# Tuning an antibody Fv against an F5/8 type C domain-containing protein

The target, an F5/8 type C domain-containing protein from a Planctomycetaceae bacterium: MAGELTPLVLLPRYSTFVGTSTGGAGKEYVTIAMDVTEFERAILNCWRGKLLGTSPTFGLTFQESSDQQTWSTCAGTNVSAYDPGEETEGQASATISKQWFRVKVVLGGTAPAATCWAVGFLERRLS

The starting antibody Fv: VH: QVQLVQSGAEVKKPGASVKVSCKASGYTFTNSLIHWVRQAPGQGLEYMGWINLDDGDTNYAQKFQGRVTMTRDTSISTVYMEVRRLRSDDTAVYYCATQYHNDDVWGQGTLVTVSS VL: DIVMTQSPSSLSASVGDRVTITCRASQNIYSFLHWYQHEPGKAPKLLIYAASRLQGGVTSRFSGSGSGTDFTLTISTLQPEDFATYYCLQYYGKLFTFGGGTKVDIK

Co-folded model of the target and the binder:
Amino acid sequence: MAGELTPLVLLPRYSTFVGTSTGGAGKEYVTIAMDVTEFERAILNCWRGKLLGTSPTFGLTFQESSDQQTWSTCAGTNVSAYDPGEETEGQASATISKQWFRVKVVLGGTAPAATCWAVGFLERRLS
Amino acid sequence: QVQLVQSGAEVKKPGASVKVSCKASGYTFTNSLIHWVRQAPGQGLEYMGWINLDDGDTNYAQKFQGRVTMTRDTSISTVYMEVRRLRSDDTAVYYCATQYHNDDVWGQGTLVTVSS
Amino acid sequence: DIVMTQSPSSLSASVGDRVTITCRASQNIYSFLHWYQHEPGKAPKLLIYAASRLQGGVTSRFSGSGSGTDFTLTISTLQPEDFATYYCLQYYGKLFTFGGGTKVDIK
């Protein structure tokens, strides 16, 4: 049985990210870290508009850390695929096992731009 | 372009161990998990577990707990999956897989045959 | 942990038929479900992600529906290249689980 759910806005509606660089690993943006000690999972509804730019790519990665210095990708988040050619909406799940939690947005391609949001719930630990 | 390239087919005897490698290319070897999946002849796909490339943490399906070890060598962008104390029912094609940006990426598969 | 019950285990169909495959989860998995197509000798191919979203490069003959515990994959007009085995995968849990698979054979 899932724990108590607490509302969460990670990326508010119409969060817009742009890149000015070309190629490579892409432009990365991270949110401020959130203390999630009391929670074991984030359950998120995520939306992304059509990607702009030349050969654009988009990644939305949920990360956790014990010390806000070394960050690891949460389990469950890397199975979600976003179709870059169309706007898309879907659920994402991130397993939380550390105190600090953030989202990372990665844009690739030439002059990429994307509008997105990620909202949902934190699921409280039962014990 | 992200690719996962696995080591070649192996033939082993019961009781032995096998270590399958999965090498990533076109990929920053971070910010993801590598999953392992197998399929025995005439059977469905079976999930084995994952390794976190950021910190090396692992999680194994209960059936494989105690017999499977996953490790990584970040210097050569490679993960390893080892199955110990092989039995004939471990004969299968083993796959590594990951998600990278918008892509669902799978290795080509490694046939491991366990026979007397 | 999370059991995925897929049905039918096999079916026979002709080119042009509408095919429906179902998966049932042992608990609420919201929409954290993928559908894969698998042909012997090849890696599994993602068709549908997040229960209902068509993966890029996949023909629109494939569609997915459902949420919670009951999920359906539909092939609207079966083509010769669609004879394969199909699997659902839940990714809500910390560890993922495949359904038992559905083999679609030529009638």
């Amino acid at each position: 049985m899932a724990g108590e759910l607490t509302p969460l806005v990670l990326l508010p509606r119409y969060s817009t990210f742009v890149g000015t660089s070309t190629g490579g690993a892409g432009k990365e943006y991270v949110t401020i870290a959130m203390d999630v000690t009391e929670f074991e999972r984030a359950i998120l509804n995520c939306w992304r508009g059509k990607l702009l730019g030349t050969s654009p790519t988009f990644g939305l990665t949920f990360q956790e850390s014990s010390d806000q210095q070394t960050w690891s990708t949460c389990a469950g988040t890397n199975v979600s695929a976003y179709d870059p050619g169309e706007e898309t909406e879907g659920q994402a799940s991130a397993t939380i096992s550390k105190q600090w939690f953030r989202v990372k947005v990665v844009l690739g391609g030439t002059a990429p731009a994307a509008t997105c949001w990620a909202v949902g719930f934190l699921e409280r630990r039962l014990s | 372009q992200v690719q996962l390239v696995q080591s070649g087919a192996e033939v082993k005897k019961p009781g032995a161990s096998v270590k399958v490698s999965c090498k990533a290319s076109g990929y920053t070897f971070t910010n993801s998990l590598i999953h392992w999946v197998r399929q025995a002849p005439g059977q469905g796909l079976e999930y084995m577990g994952w390794i976190n490339l950021d910190d090396g943490d692992t999680n194994y399906a209960q059936k494989f707990q105690g017999r499977v070890t996953m490790t990584r060598d970040t210097s050569i962008s490679t993960v390893y999956m080892e199955v110990r104390r092989l039995r004939s029912d471990d004969t299968a094609v083993y796959y590594c897989a990951t998600q990278y940006h918008n892509d669902d990426v799978w290795g080509q598969g490694t046939l491991v045959t366990v026979s007397s | 942990d999370i059991v995925m019950t897929q049905s039918p285990s096999s079916l026979s169909a002709s080119v042009g038929d509408r095919v429906t495959i179902t998966c049932r989860a042992s608990q609420n998995i919201y929409s954290f479900l993928h559908w894969y197509q698998h042909e012997p000798g090849k890696a599994p191919k993602l068709l549908i992600y997040a229960a209902s979203r068509l993966q890029g490069g996949v023909t629109s003959r494939f569609s997915g529906s459902g949420s919670g515990t009951d999920f359906t994959l539909t092939i609207s007009t079966l083509q010769p290249e669609d004879f394969a085995t199909y699997y659902c995968l839940q990714y809500y849990g910390k560890l993922f689980t495949f359904g038992g698979g559905t083999k679609v054979d030529i009638k």

The site combines target strands, carrying Arg41, Ile43, Thr88 to Ser93, Phe121 and Glu123, with loops rich in small and polar residues, notably Ser72 to Ser80. The starting Fv cannot be placed on the target reliably.

Binder residues carry H: for the heavy chain or L: for the light, and target residues have no prefix. Numbering is sequential along each chain and follows no antibody scheme. Each mutant is made from, and compared with, the working design, meaning the best so far. Every structure and effect on binding here comes from computation, not experiment.

## 1. H:Asp55Arg

Is H:Asp55Arg affinity-enhancing, affinity-reducing or affinity-neutral?

Result: Affinity-reducing, by prediction.

The mutation replaces a short acid in CDR-H2 with a long, positive side chain. Neither design docks convincingly, so contacts cannot explain the loss. H:Asp55 stays.

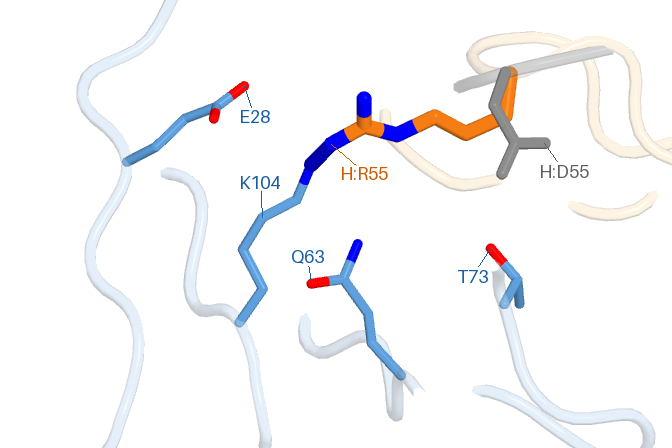
H:Asp55Arg, with the old binder laid onto the new pose, shows the old side chain in gray, the new in orange, and target Glu28, Gln63, Thr73 and Lys104 in blue. Throughout, dashed lines are the polar contacts of just the one model drawn; some don't hold up in repeat predictions, and the text doesn't count them.

## 2. L:Phe96Tyr

What is the call on L:Phe96Tyr: keep, cut or indifferent?

Result: Keep; predicted binding improves.

With a hydroxyl added to this CDR-L3 ring, the Fv takes up a credible pose. L:Tyr96 only grazes target Gly76, which does little to explain the gain. This mutant becomes the working design.

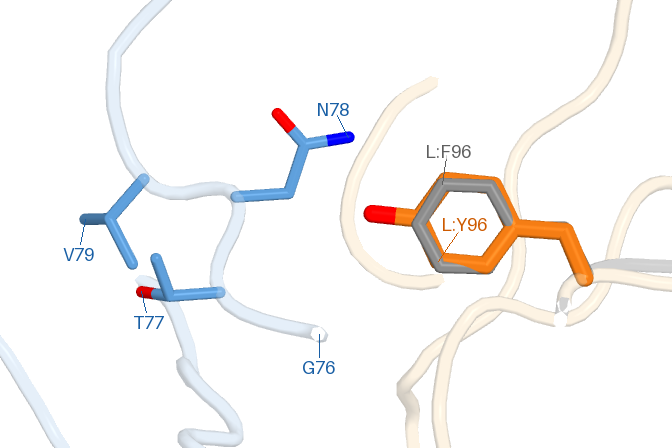
L:Phe96Tyr beside target Gly76 to Val79.

## 3. H:Asp55Ile

Does binding survive H:Asp55Ile intact?

Result: No, it is predicted to weaken.

In the working design, H:Asp55 hydrogen-bonds to target Ser72 and forms a salt bridge with Lys98. Isoleucine's side chain can do neither, which may be why the pose becomes uncertain. The aspartate is retained.

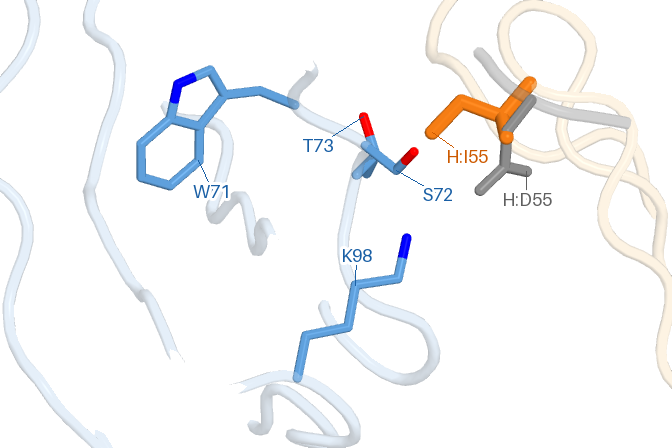
H:Asp55Ile laid onto the earlier pose, near target Ser72 and Lys98.

## 4. L:Arg53Gln

Compared with the working design, does L:Arg53Gln improve binding?

Result: No, computed binding is on a par.

L:Arg53 in CDR-L2 hydrogen-bonds to the backbone of target Glu89, whereas glutamine just brushes that residue. The bond seems to contribute little. The mutation is not adopted.

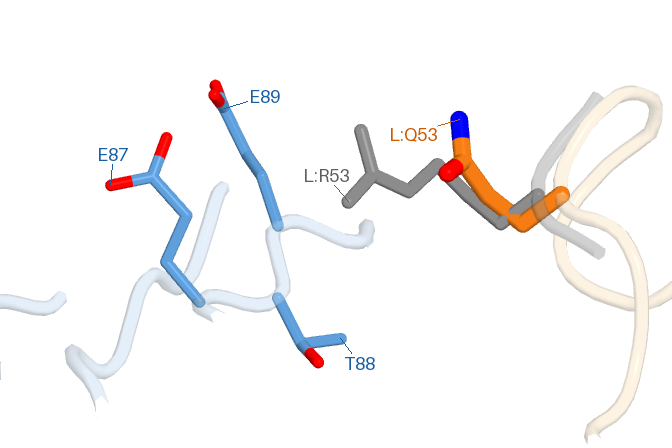
L:Arg53Gln beside target Glu87, Thr88 and Glu89.

## 5. H:Asn31Asp, H:Leu33Val and L:Tyr92Thr

If we swap in H:Asn31Asp, H:Leu33Val and L:Tyr92Thr, does the binder hold on any differently?

Result: Yes, its predicted hold is far weaker.

In CDR-H1, H:Asn31 hydrogen-bonds to target Gln63 and Lys104, and H:Leu33 rests on Ala75. In CDR-L3, L:Tyr92 lies against target Arg41 and Ile43 and hydrogen-bonds to Arg41 and Glu123. The mutant has no dependable pose and is dropped. Threonine probably lacks the ring's reach, but the new charge or the shorter valine could also be responsible.

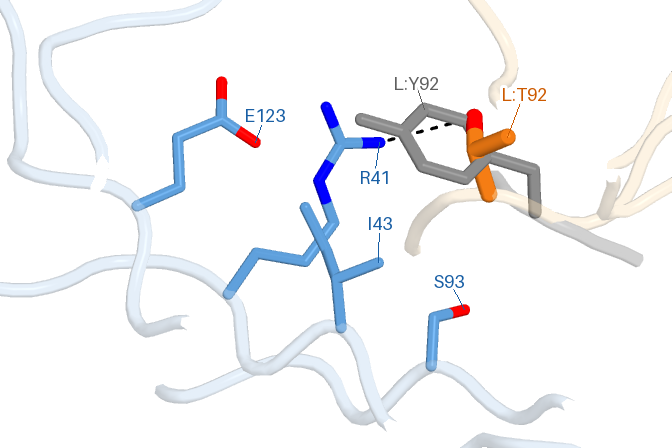
L:Tyr92Thr among target Arg41, Ile43, Ser93 and Glu123.

## 6. L:Tyr92Arg

How would you categorise L:Tyr92Arg: enhancing, reducing or neutral for affinity?

Result: It reduces predicted affinity.

Here the tyrosine is replaced alone, and the binder's placement becomes doubtful. Arginine could in principle pair with target Glu123, but it removes the ring from Ile43 and would bring positive charge near Arg41. Either effect may account for the loss. L:Tyr92 stays.

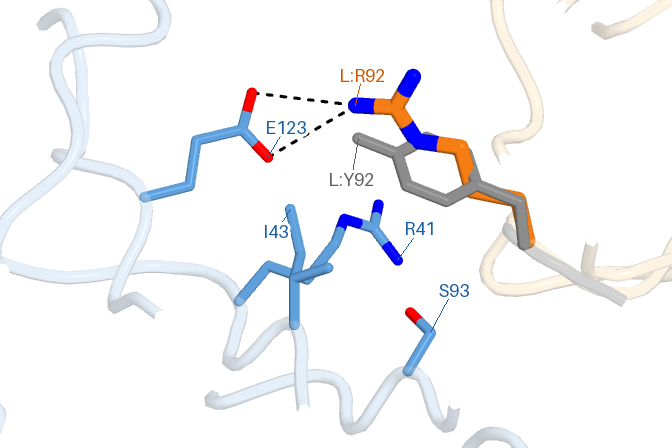
L:Tyr92Arg with target Arg41, Ile43 and Glu123.

## 7. H:Asp54Met, H:Asp55Phe and L:Tyr49Asn

Keep, cut or indifferent: H:Asp54Met with H:Asp55Phe and L:Tyr49Asn?

Result: Cut; modelled binding worsens.

H:Asp54 sits against target Ser72 and hydrogen-bonds to both the side chain and backbone of Thr73, while H:Asp55 engages Ser72 and Lys98. Framework residue L:Tyr49 has no consistent contact. Two hydrophobic side chains plausibly suit this polar patch poorly, although the mutant's pose is unresolved and no mutation is isolated.

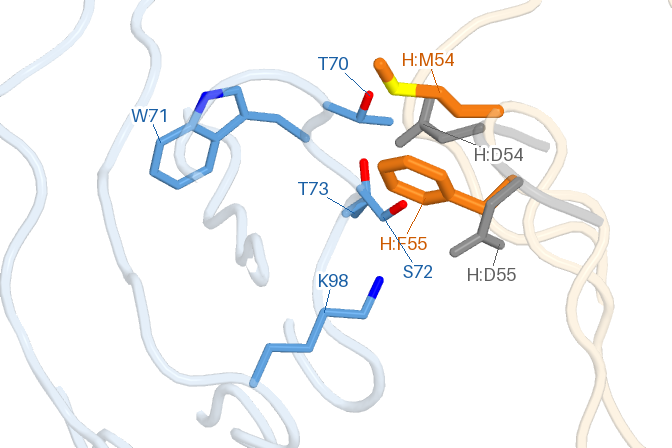
H:Asp54Met and H:Asp55Phe laid onto the earlier pose, near target Ser72, Thr73 and Lys98.

## 8. H:His101Gln

Does binding come through H:His101Gln intact?

Result: Yes, predicted binding is essentially intact.

H:His101 in CDR-H3 leans on target Thr57 and Phe58, and its backbone hydrogen-bonds to Ser80. Glutamine only skims Ser80 and Ala81, so the histidine's contacts appear dispensable. With no gain, the working design stands.

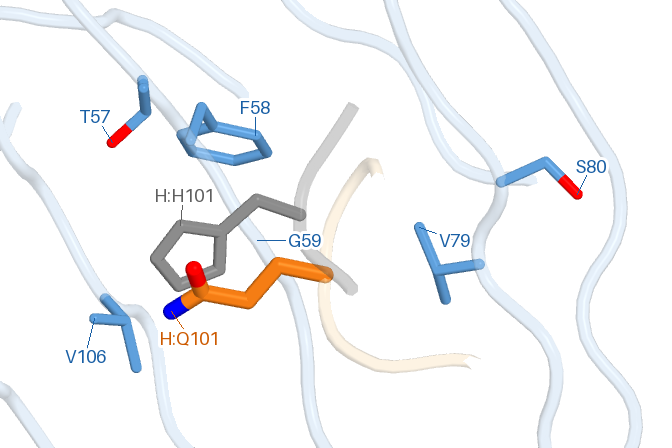
H:His101Gln near target Thr57, Phe58 and Ser80.

## 9. L:Arg53Met

Does the L:Arg53Met version bind better than the working design?

Result: No, the two are predicted to bind about equally.

Methionine is long but uncharged, and it trades the bond to target Glu89's backbone for a glancing touch. Like glutamine, it suggests that positive charge is optional here. L:Arg53 remains.

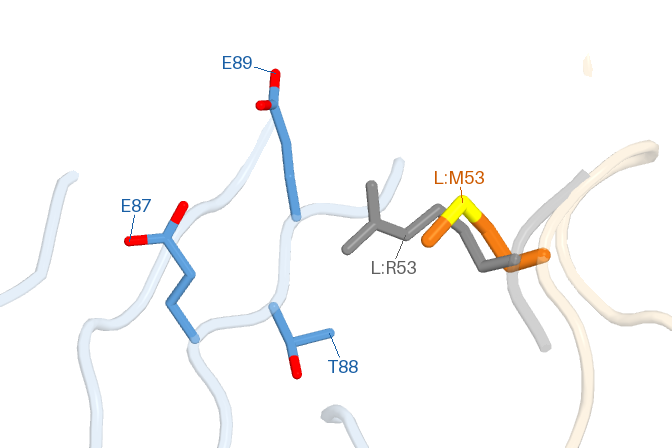
L:Arg53Met beside target Glu87 to Glu89.

## 10. H:His101Gln, L:Tyr92Thr and L:Gly93Leu

With H:His101Gln, L:Tyr92Thr and L:Gly93Leu swapped in, does the binder's hold change?

Result: Yes, it is expected to loosen.

No clear pose emerges. H:His101Gln is neutral alone, and L:Gly93 makes only faint contact with target Arg41. Losing the L:Tyr92 ring from Arg41 and Ile43 is thus the likeliest cause, though replacing a flexible glycine could also strain CDR-L3. None of the mutations is kept.

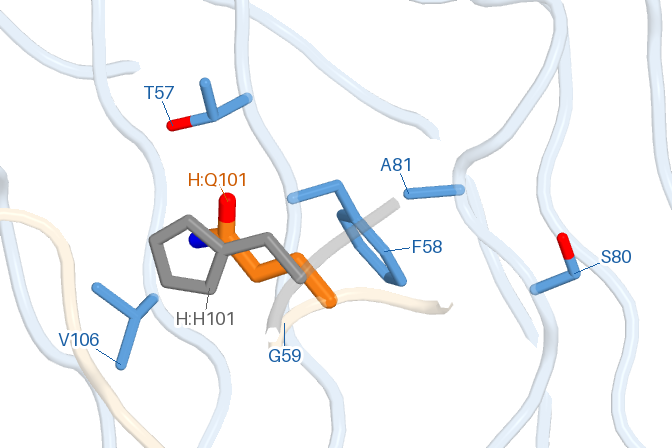
H:His101Gln with target Thr57, Phe58, Ser80 and Ala81.

## 11. H:Leu33Thr, L:Ser31Arg and L:Tyr49Ile

Together, are H:Leu33Thr, L:Ser31Arg and L:Tyr49Ile affinity-enhancing, affinity-reducing or affinity-neutral?

Result: Strongly affinity-reducing, as computed.

Threonine offers target Ala75 less hydrophobic surface than H:Leu33 does. In CDR-L1, L:Ser31 bonds to target Gln91 through its own backbone, a close approach that bulky arginine might disturb. L:Tyr49 has no stable contact to lose. The mutant cannot be positioned with confidence and is discarded, with the blame unassigned.

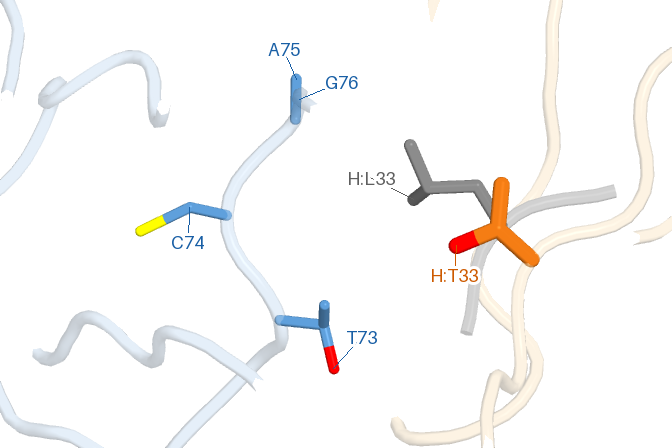
H:Leu33Thr beside target Thr73 to Gly76.

## 12. L:Phe32Leu

What is your call on L:Phe32Leu: keep, cut or indifferent?

Result: Keep; predicted binding improves greatly.

At this CDR-L1 position, leucine nestles against the same target residues as phenylalanine: Ile43, Gln91, Ala92 and Ser93. The contact changes lie elsewhere. L:Tyr30 gains packing with target Phe121 and a hydrogen bond to Glu123, H:His101 reaches Val106, and L:Tyr92 loses a hydrogen bond to Arg41. The smaller side chain may cover the patch while letting its neighbours settle closer. This is the new working design.

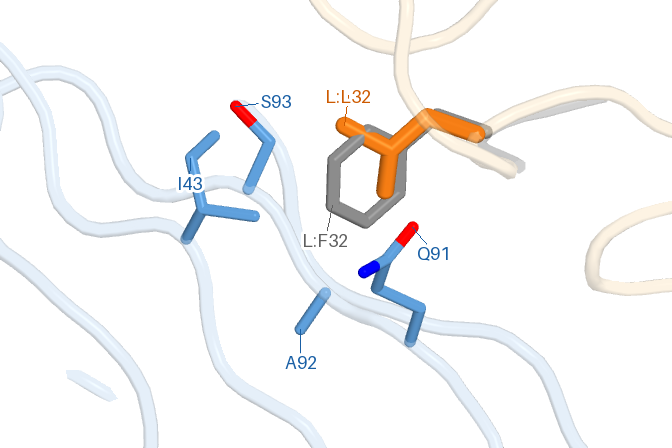
L:Phe32Leu against target Ile43, Gln91, Ala92 and Ser93.

## 13. L:Leu32Tyr, L:Tyr91Gln and L:Gly93Asn

Does binding survive L:Leu32Tyr, L:Tyr91Gln and L:Gly93Asn intact?

Result: No, modelled binding weakens sharply.

An aromatic ring returns in place of L:Leu32, possibly crowding the patch at target Ile43. The mutant also replaces L:Tyr91, which hydrogen-bonds to the backbone of target Gln91, and L:Gly93, which lightly touches Arg41 and Thr95. Any of these could contribute, and there is no trustworthy pose to consult. The mutant is set aside.

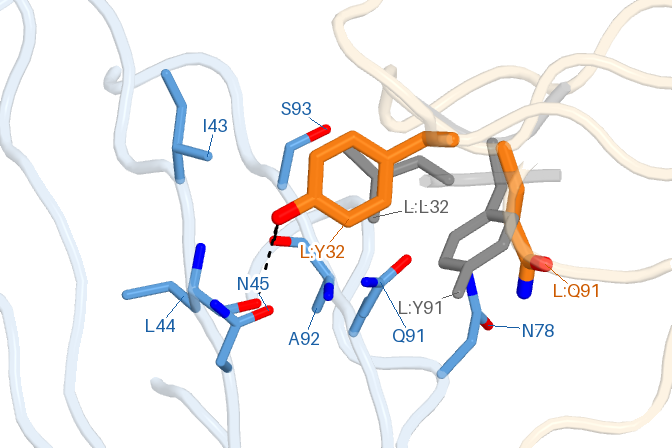
L:Leu32Tyr and L:Tyr91Gln near target Ile43, Asn78 and Gln91 to Ser93.

## 14. H:His101Leu

Against the working design, does H:His101Leu improve binding?

Result: No, predicted binding is about level.

H:His101 now lies against target Phe58 and Val106, while leucine finds no lasting partner. Again the histidine's packing seems to count for little. The mutation is not taken up here.

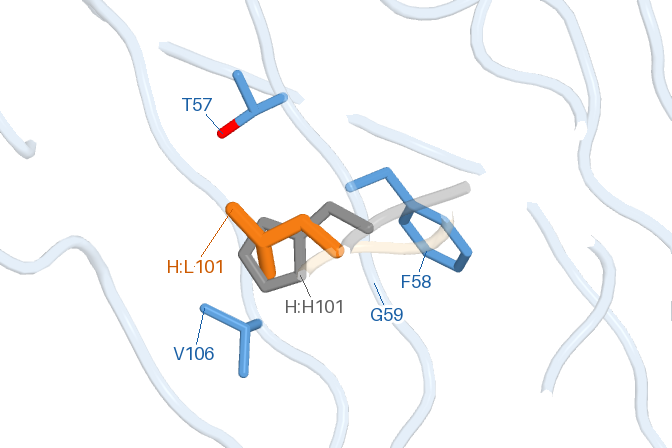
H:His101Leu near target Phe58 and Val106.

## 15. H:Trp50Leu, H:His101Ser and L:Gly93Leu

If we introduce H:Trp50Leu, H:His101Ser and L:Gly93Leu, does the binder grip any differently?

Result: Not really; its computed grip is much as before.

Shrinking H:Trp50 in CDR-H2 gives up contact with target Ala75. H:Ser101 grazes Val79 to Ala81, and L:Leu93, like glycine, hardly meets Arg41 and Thr95. L:Tyr92 regains its lost bond to Arg41. The mutations may each be harmless or may offset one another. The working design is unchanged.

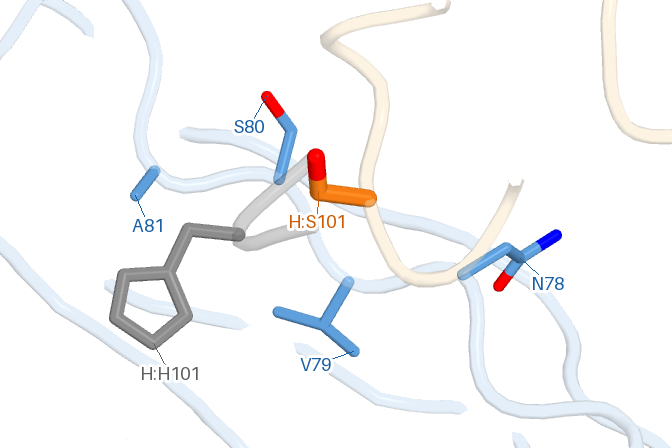
H:His101Ser, with the old binder laid onto the new pose, beside target Asn78 to Ala81.

## 16. H:Asn102Asp

Which category fits H:Asn102Asp: affinity-enhancing, affinity-reducing or affinity-neutral?

Result: Affinity-neutral, in the prediction.

H:Asn102 in CDR-H3 rests on target Tyr82. Aspartate keeps that contact and adds a salt bridge to Arg48, packing with Ala81, and backbone-to-backbone bonds with Ala81 and Tyr82. The extra contacts bring no clear benefit, perhaps because stripping water from a charge is costly. H:Asn102 stays.

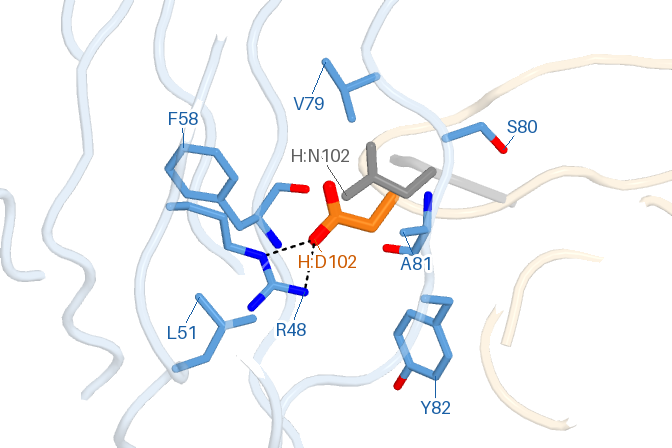
H:Asn102Asp with target Arg48, Ala81 and Tyr82.

## 17. H:Tyr100Gly, H:His101Leu and L:Tyr96Phe

Keep, cut or indifferent: H:Tyr100Gly with H:His101Leu and L:Tyr96Phe?

Result: Keep; binding is predicted to improve.

The pose shifts. H:Tyr100 has no regular partner, whereas glycine brushes target Thr77 and Asn78. H:Leu101 leaves the histidine's place at Phe58 and Val106 to sit against Val79, Thr88 and Gly90, and it bonds backbone to backbone with Asn78. L:Phe96, the starting residue, touches Gly76 more lightly than tyrosine does.

Elsewhere, H:Tyr27 meets target Thr57, H:Asn102 meets Thr88 and H:Asp103 hydrogen-bonds to Ser80, while H:Asn31 loses its bond to Lys104. Since H:His101Leu is neutral alone, glycine may let CDR-H3 bend to seat the leucine, but the credit belongs to the combination. All three mutations are carried forward.

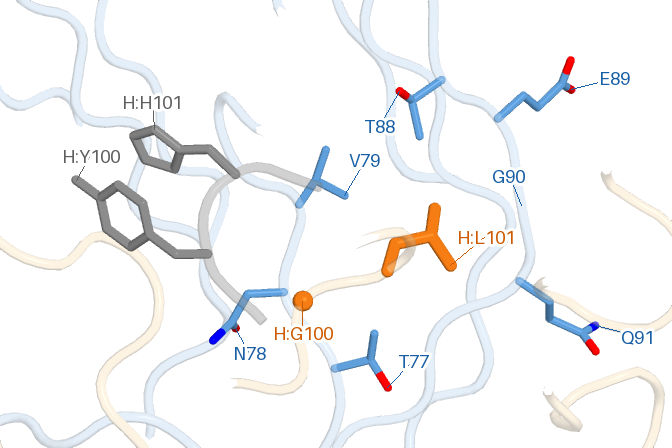
H:Tyr100Gly and H:His101Leu, with the old binder laid onto the new pose, near target Asn78, Val79, Thr88 and Gly90.

## The best design

Mutant 17 is the best overall: VH: QVQLVQSGAEVKKPGASVKVSCKASGYTFTNSLIHWVRQAPGQGLEYMGWINLDDGDTNYAQKFQGRVTMTRDTSISTVYMEVRRLRSDDTAVYYCATQGLNDDVWGQGTLVTVSS VL: DIVMTQSPSSLSASVGDRVTITCRASQNIYSLLHWYQHEPGKAPKLLIYAASRLQGGVTSRFSGSGSGTDFTLTISTLQPEDFATYYCLQYYGKLFTFGGGTKVDIK

It differs from the start by H:Tyr100Gly, H:His101Leu and L:Phe32Leu, since L:Phe96Tyr is adopted and later reversed. Its predicted binding is far better than the starting design's, and its interface is modelled with confidence.

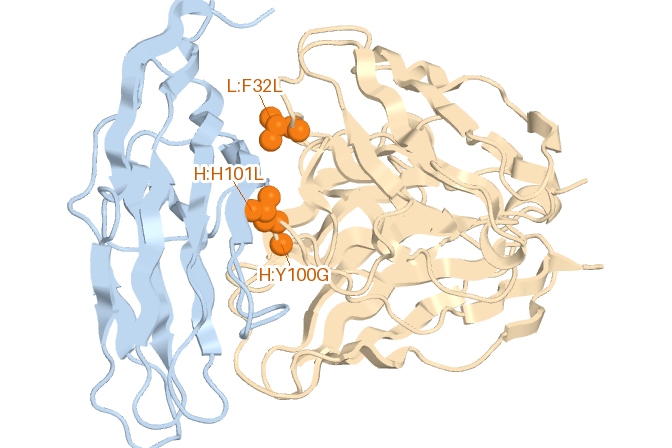
The whole final complex, with the target pale blue, the binder pale orange and side chains that differ from the start as orange spheres.

## What this target wants

On the light chain, the predictions favor a medium-sized hydrophobic side chain, L:Leu32, against target Ile43 and Gln91 to Ser93. They also favor L:Tyr92, whose ring covers Arg41 and Ile43 while its hydroxyl bonds to Glu123; every mutant that replaces it fares worse. L:Tyr30 and L:Tyr91 extend this surface, though neither is tested alone.

On the heavy chain, they favor short hydrogen-bonding acids at target Ser72 and Thr73, with firmer evidence for H:Asp55 than for H:Asp54. The final pose keeps the bond from H:Asp55 to Ser72 but lacks its earlier salt bridge. H:Leu33, over Thr73 and Ala75, looks worth keeping, though it is only changed in combinations. In CDR-H3, flexible H:Gly100 and hydrophobic H:Leu101 are favored as a set with L:Phe96.

The predictions argue against arginine or hydrophobic residues in place of H:Asp55, an aromatic ring in place of L:Leu32, and the loss of L:Tyr92. The single mutations tried at L:Arg53, H:His101 and H:Asn102 hardly move predicted binding, even when they add contacts.